# Shaping a nanobody against translation initiation factor IF-1

The starting design is a 120-residue nanobody lying across the strands and adjoining loops of its target, translation initiation factor IF-1 from flowering plants (Mesangiospermae).

Target sequence: MKEQKIIYEGLITDALPNGMFQVRLDNEDLVLGYISGKIRRSFIRILLGDRVKIEVSRYDSTKGRIIFRLPPKDSKRIKDSKDTKDSKD

Starting design: EVQLVESGGGLVQPGGSLTLSCAASGFTISNYYLAWYRQAPGKKRELVAGVAIDGRTSYMDSVKGRFTISRDNAKNSVYLQMNSLRAEDTAVYYCAAFRVTSDGELIDYWGQGTLVTVSS

Here is the predicted structure of the unmutated complex.
């Protein structure tokens, strides 16, 4: 049994088969993430570009359990990156 | 009995090459995500390369272009070709296999490791 776990926040940078993901933590570390059974049973779908909370062992940072999908940041979505008229104001 | 057995480690000069092999027994690798990790003294074990069940590969930034992971399901084996080796690649290298159950539990198997020393 590993000791305490630390909860990090991170970004899903690749979705892999069988509920596995590459996660870039806010501290820049790359870890292998896997979804918890609770995420799966809650019908939460983890997609590329999602932000997540991931539980990582203090002594084994090679992988982590994804426990929560964070809501998107409040930044507005740019509808068309080539629409420069709105950017003038 | 489930085993992962690494081989191919050794002493190599900077700029040299090594091929690591990992043979699995007691289970079939076809349904497992396979990975190589490494651990240098005093450092945390870190993911070096992985290969998914569909063959997609991934690499840590510092080894991209130098290392190649591959799997051979027929031989129940995974490999790591390491080229252009540097002193910072010195570590014990571990083969690992991962599968997530339908209940969301991780099954992980690990080898005992093989030492790679890049002397400079």
């Amino acid at each position: 049994m590993k000791e305490q776990k630390i909860i990090y926040e991170g970004l899903i940078t690749d979705a892999l088969p069988n509920g596995m993901f590459q996660v870039r933590l806010d501290n820049e570390d790359l870890v292998l993430g896997y979804i918890s059974g609770k995420i799966r049973r809650s019908f939460i779908r983890i997609l590329l570009g999602d932000r997540v909370k991931i539980e990582v062992s203090r002594y084994d940072s090679t992988k982590g359990r994804i426990i929560f999908r964070l809501p998107p940041k409040d930044s507005k979505r740019i509808k068309d990156s080539k629409d420069t008229k709105d950017s003038k104001d | 009995e489930v085993q992962l057995v690494e081989s191919g480690g050794g002493l190599v000069q900077p700029g040299g090459s090594l091929t690591l092999s990992c043979a699995a027994s007691g289970f079939t690798i076809s349904n497992y995500y396979l990975a190589w990790y490494r651990q240098a003294p005093g450092k945390k074990r870190e993911l070096v390369a992985g290969v998914a069940i569909d063959g997609r590969t991934s690499y840590m930034d510092s080894v991209k272009g130098r290392f190649t992971i591959s799997r051979d399901n027929a031989k129940n084996s995974v490999y790591l070709q390491m080229n252009s080796l540097r002193a910072e690649d010195t570590a014990v290298y571990y083969c690992a296999a991962f599968r997530v159950t339908s209940d969301g539990e991780l099954i992980d198997y690990w080898g005992q490791g093989t030492l790679v020393t890049v002397s400079s």

Numbering is sequential along each chain, not by an antibody scheme, and residues are the binder's unless assigned to the target. Y33 in CDR1 joins F98, V100 and L106 in CDR3 to cover a largely hydrophobic patch formed by target L16, M20, L32 and Y34. CDR2 rests against target P17, and the framework reaches target T62.

All structures and binding effects come from computer modelling, not measurement. Each step makes replacements in the incumbent, the best design so far, and only improvements are carried forward.

## Step 1: A52L and D103F

A52 rests on target P17, while D103 grazes target G37, R40 and R41. Does this variant weaken or strengthen the association?

It weakens the predicted association greatly. No reliable pose emerges, so the cause is uncertain, though leucine may crowd a space that suits alanine.

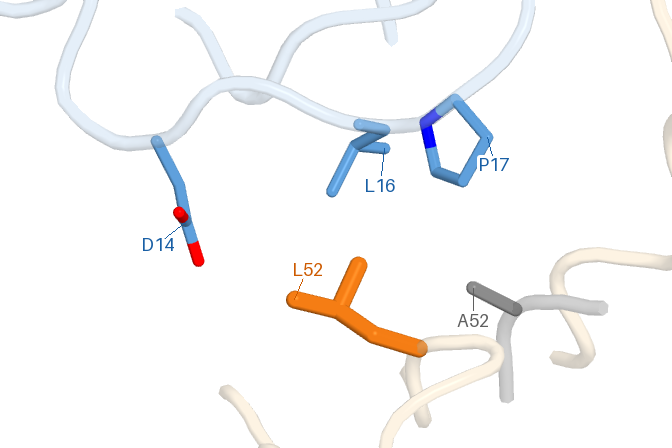
A52L beside target D14, L16 and P17, with the old side chain gray, the new one orange and target residues blue. These views use one predicted model apiece and draw its polar contacts as dashes; a bond that most other predictions lack is treated as absent in the text.

## Step 2: D54S and G104D

D54 lies against target P17, and G104 brushes target Y34 through G37 and R65. Is this variant a stronger binder than the incumbent?

No, it is predicted to be weaker. Its placement is too uncertain for contacts to explain why.

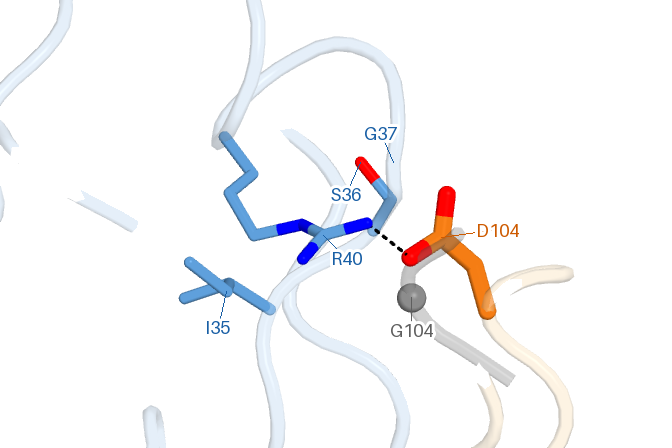
G104D beside target I35, S36, G37 and R40.

## Step 3: I53Y and R56H

In CDR2, I53 contacts target P17. R56 forms a salt bridge with target D14, hydrogen-bonds to the target's A15 backbone and touches its L16. Would you estimate that these replacements improve, impair or maintain binding?

They likely improve it, and both are kept. Y53 still meets target P17, H56 lies against and hydrogen-bonds to target D14, and the V100 backbone gains a hydrogen bond to target N18. Aromatic rings often sit well on proline, but either replacement could be responsible.

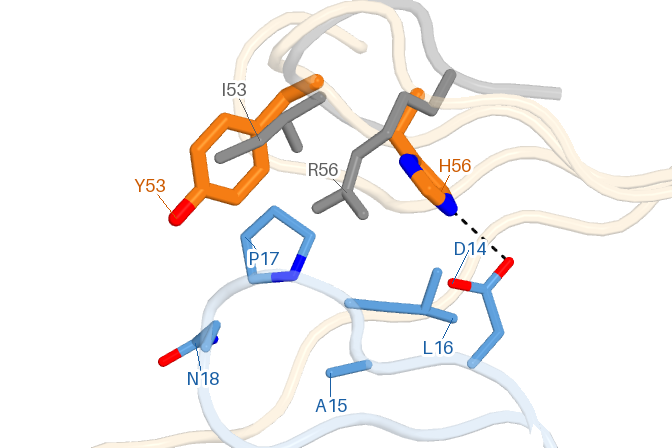
R56H and I53Y along target D14 through N18.

## Step 4: R99Y and G104R

In CDR3, R99 only skims target N18, and G104 lightly touches target Y34, I35, G37 and R40. True or false: these replacements strengthen binding.

True, predicted binding improves, and this becomes the incumbent. Y99 makes no lasting contact. R104 hydrogen-bonds to the backbone of target N18, G19 and I35 and to the target's N18 side chain, while lying along target I35 through G37 and R40. Arginine's reach and many donors plausibly outweigh repulsion from target R40.

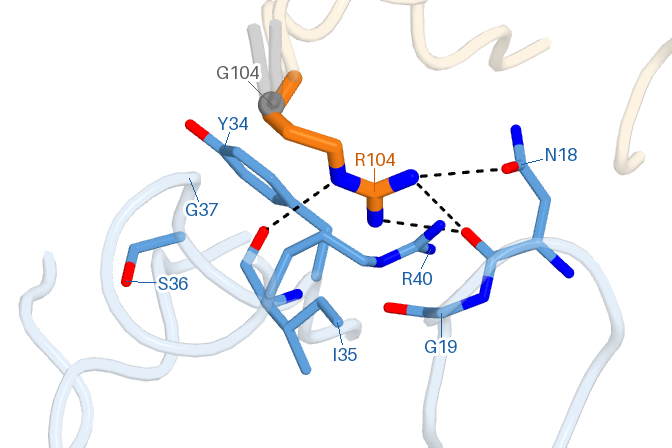
G104R among target N18, G19, Y34 through G37, and R40.

## Step 5: H56F and R104G

H56 hydrogen-bonds to target D14, and R104 links target N18, G19 and I35. Does this pair weaken or strengthen the association?

It sharply weakens the modelled association, leaving no dependable pose. Neither phenylalanine nor glycine offers side-chain hydrogen bonds, so both polar anchors are probably lost.

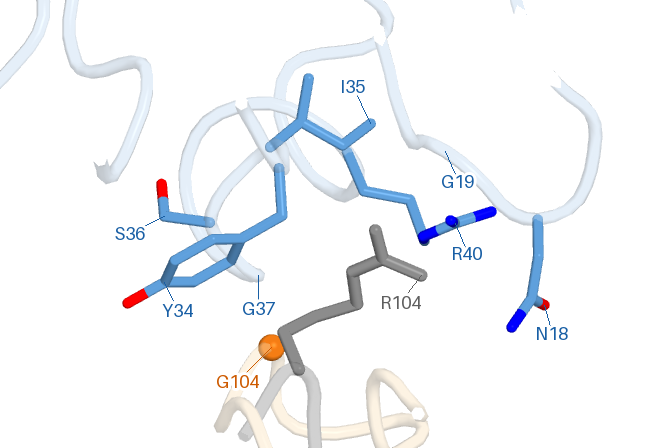
R104G near target N18, G19, I35 and R40.

## Step 6: Y33L, S58I and D103W

Y33 covers target L16, M20 and L32. S58 hydrogen-bonds to target D14 and Q22, while D103 has no stable partner. Is this variant a stronger binder than the incumbent?

Yes, it is computed to be stronger, and all three replacements carry forward. L33 retains the hydrophobic partners, I58 trades hydrogen bonds for packing against target D14, L16 and Q22, and W103 finds no consistent contact. A better nonpolar fit around target L16 may explain the gain, although no replacement is tested alone.

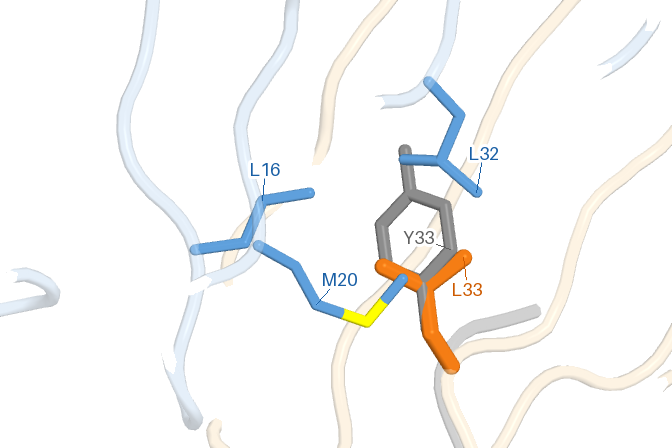
Y33L facing target L16, M20 and L32.

## Step 7: T57R, Y59L and L106M

T57 grazes target D14, Y59 skims target Q22 and L30, and L106 rests against target Y34 and K63. Estimate whether the trio improves, impairs or maintains binding.

It likely impairs binding severely. R57 and L59 remain marginal, while M106 keeps leucine's partners and adds target M20. These contacts do not explain the drop.

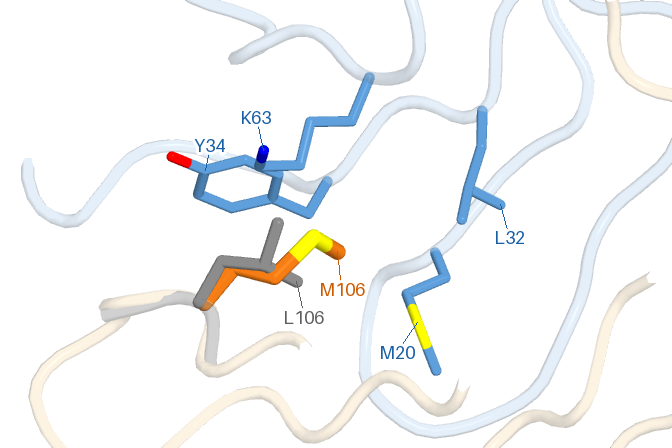
L106M beside target M20, L32, Y34 and K63.

## Step 8: H56M and V100H

H56 hydrogen-bonds to target D14. V100 nestles against target M20 and Y34, its backbone bonded to target N18. True or false: this pair strengthens binding.

False; predicted binding gets much weaker, and the complex cannot be placed reliably. Methionine cannot replace histidine as a donor, and H100 may fit poorly where valine sat.

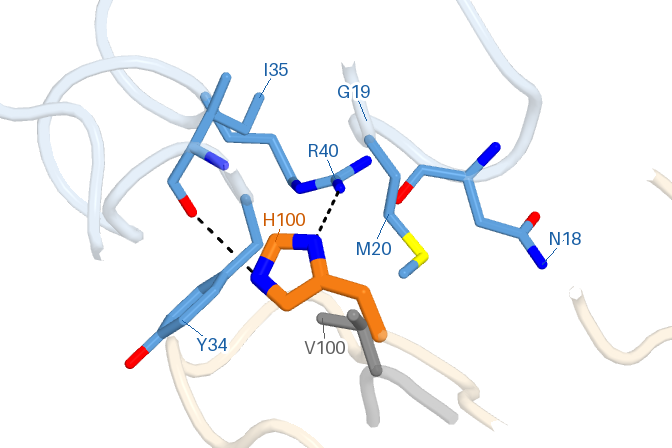
V100H among target N18, M20, Y34 and R40.

## Step 9: V100S and R104S

V100 contacts target M20 and Y34, while R104 hydrogen-bonds to target N18 and I35. Do two serines weaken or strengthen the association?

They weaken it in the model. S100 loses target Y34, and S104 exchanges arginine's hydrogen bonds for others with target R40 and the target's G37 backbone. The new bonds apparently fail to compensate.

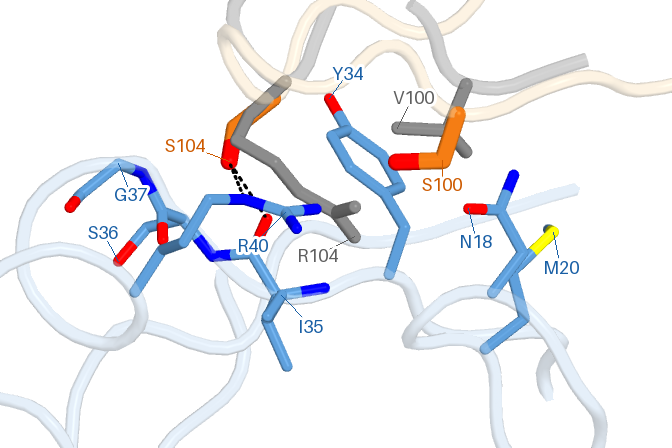
R104S and V100S near target N18, M20, Y34, G37 and R40.

## Step 10: Y53A, V100Y and L106I

Y53 meets target P17, V100 touches target M20 and Y34, and L106 touches target Y34 and K63. Is this variant a stronger binder than the incumbent?

No, it is expected to be weaker. A53 loses hold of the target, while I106 keeps leucine's partners. Y100 hydrogen-bonds to the backbone of target I35, but R104 loses its bonds to target N18 and I35, suggesting that the two large side chains compete.

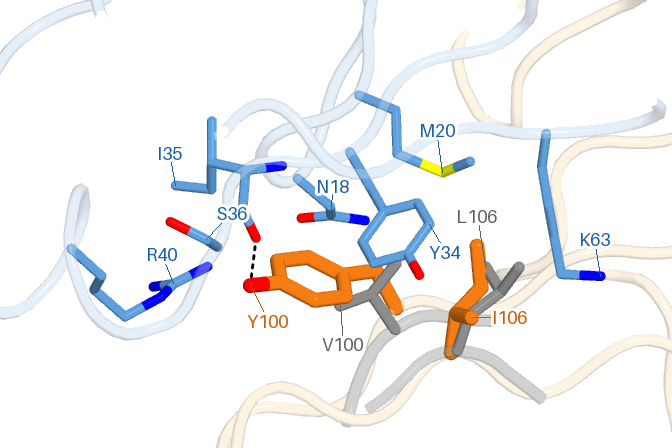
V100Y and L106I near target M20, Y34, I35 and K63.

## Step 11: L33I and D108I

L33 covers target L16, M20 and L32. D108 forms a salt bridge with target K63, close to the like-charged target D60. Are these replacements likely to improve, impair or maintain binding?

They likely impair it greatly. I33 no longer reaches target L32, and I108 touches target K63 without pairing with its charge. Both losses may matter more than any relief from repulsion.

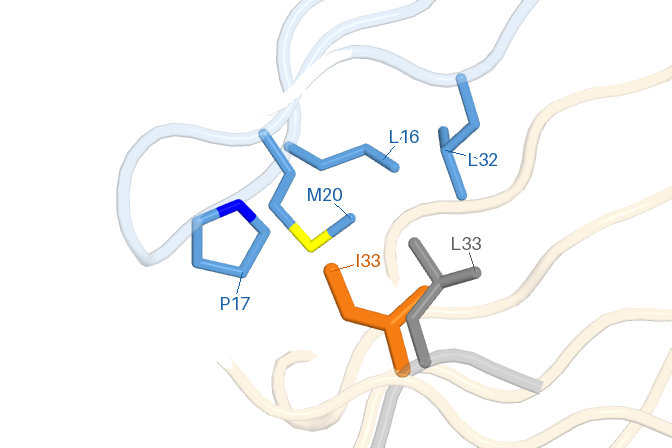
L33I beside target L16, P17, M20 and L32.

## Step 12: D54V and I58M

D54 adjoins target P17, and I58 lies over target D14, L16 and Q22. True or false: these replacements strengthen binding.

False; computed binding falls steeply. V54 still meets target P17, but M58 loses target D14, and R104 loses its bond to the side chain of target N18. Such modest changes explain the decline only partly.

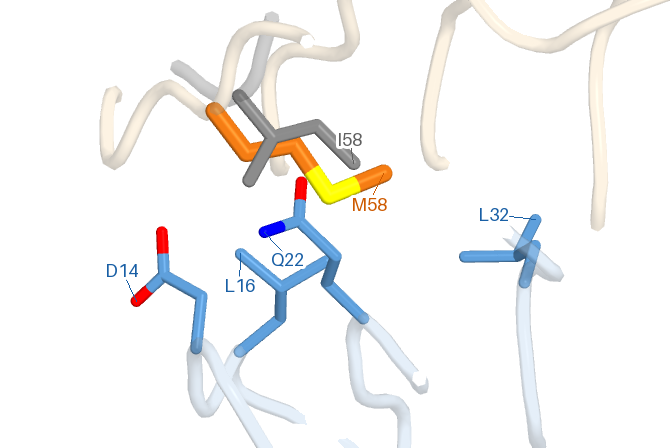
I58M beside target D14, L16, Q22 and L32.

## Step 13: L33G and V100T

L33 and V100 together cover target L16, M20, L32 and Y34. Does this variant weaken or strengthen the association?

It weakens the predicted association drastically, with no trustworthy pose. Removing leucine's side chain and making position 100 more polar probably leaves the hydrophobic patch poorly covered.

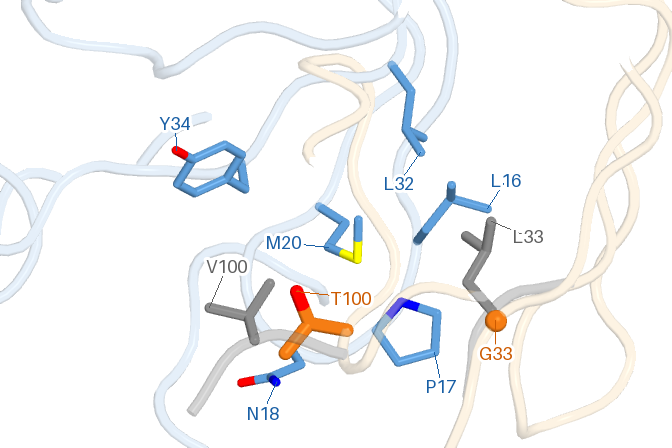
V100T and L33G, laid onto the earlier design's pose, near target L16, M20, L32 and Y34.

## Step 14: D54S, H56R and I58T

D54 touches target P17, H56 hydrogen-bonds to target D14, and I58 covers target D14, L16 and Q22. Is this variant a stronger binder than the incumbent?

No, it is predicted to be far weaker, and its pose is unresolved. Restoring arginine could offer a salt bridge, but the combined changes may spoil the fit of CDR2.

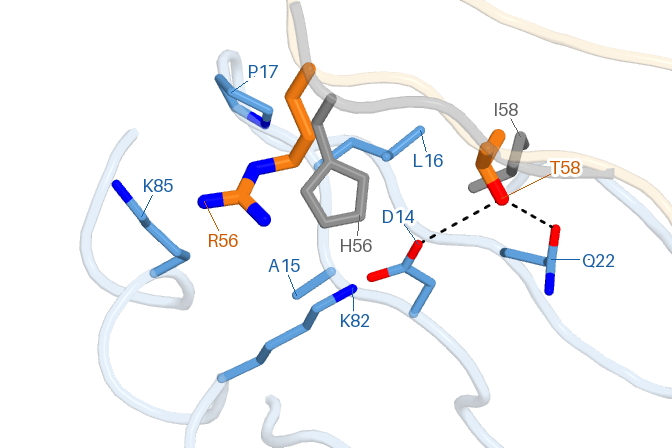
H56R and I58T near target D14 through P17 and Q22.

## Step 15: Y53R and S102R

Y53 leans on target P17, while S102 has no persistent contact. Estimate whether two arginines improve, impair or maintain binding.

They likely impair it badly. R53 keeps target P17, R102 finds no steady partner, and F98 gains target M20, but R104 loses hydrogen bonds to target N18 and I35. Extra positive charge near R104 may unsettle CDR3.

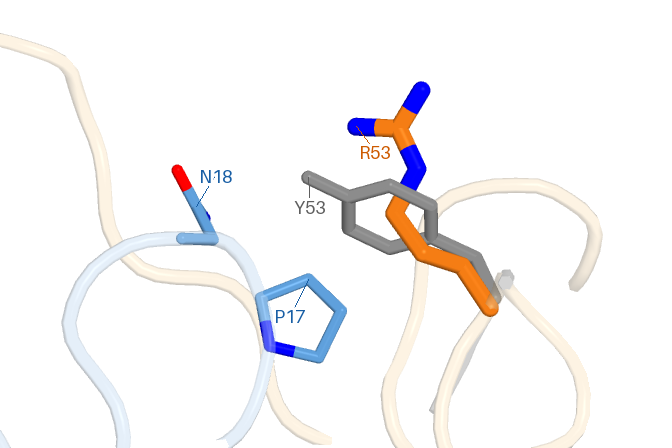
Y53R beside target P17 and N18.

## Step 16: Y53A and V100T

Y53 contacts target P17, and V100 sits against target M20 and Y34. True or false: this pair strengthens binding.

False; modelled binding gets weaker. A53 disengages, and T100 swaps hydrophobic packing for extra hydrogen bonds with target N18 and R40, while R104 loses its bonds to target N18 and I35. New packing by F98 and E105 seems insufficient to offset this.

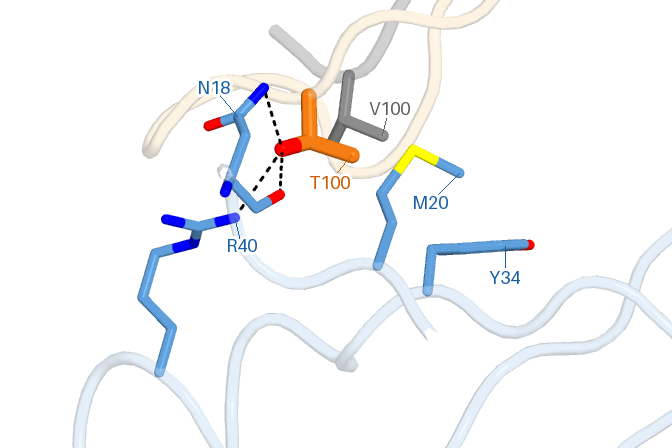
V100T among target N18, M20, Y34 and R40.

## Step 17: V100Y and R104A

V100 touches target M20 and Y34, and R104 bridges target N18 and I35. Does this variant weaken or strengthen the association?

It does neither: predicted binding is about equal, so the incumbent stays. A104 only brushes the surface, but Y100 contacts target N18, Y34, I35 and R40 and hydrogen-bonds to the target's I35 backbone. The T101 backbone also bonds to target R40. Tyrosine appears to take over arginine's role, consistent with the competition suggested in step 10.

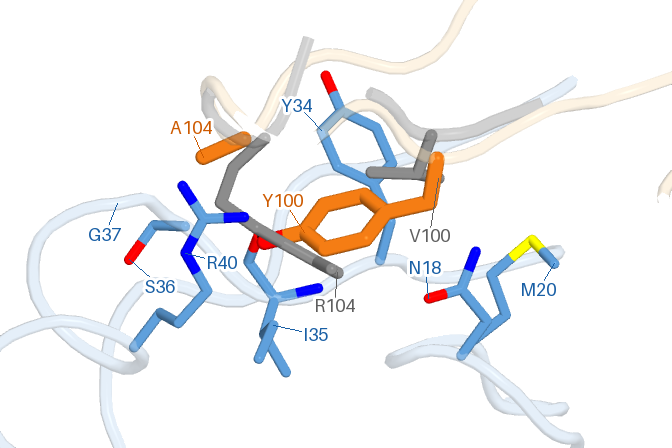
R104A and V100Y near target N18, Y34, I35 and R40.

## What this target wants

The best design comes from step 6. It carries Y33L, I53Y, R56H, S58I, R99Y, D103W and G104R, has a confidently modelled interface, and is predicted to bind far better than the start.

Final design: EVQLVESGGGLVQPGGSLTLSCAASGFTISNYLLAWYRQAPGKKRELVAGVAYDGHTIYMDSVKGRFTISRDNAKNSVYLQMNSLRAEDTAVYYCAAFYVTSWRELIDYWGQGTLVTVSS

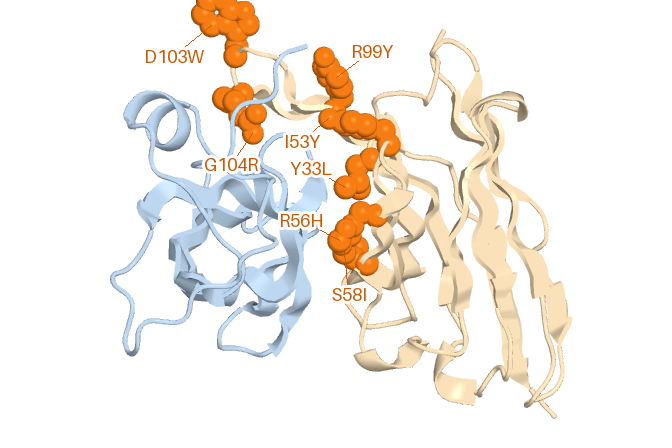
The final complex, with the target pale blue, the binder pale orange and side chains that differ from the start as orange spheres.

Because replacements come in groups, preferences at single positions are inferences. The predictions favor branched, nonpolar side chains over target L16, M20, L32 and Y34, supplied by L33, I58, V100 and L106 alongside aromatic F98. At target P17 they favor small A52, aromatic Y53 and retained D54.

Around this patch they favor polar anchors: H56 for target D14, acidic D108 for target K63, and a long hydrogen-bond donor reaching the backbone of target I35. R104 fills that last role, although Y100 paired with A104 does about as well. Y99 and W103 make no steady contact and may be passengers.

The predictions argue against stripping the hydrophobic cover, removing polar anchors without substitutes, or putting large side chains at both 100 and 104. Even conservative replacements deserve caution, and added contacts alone do not ensure better predicted binding.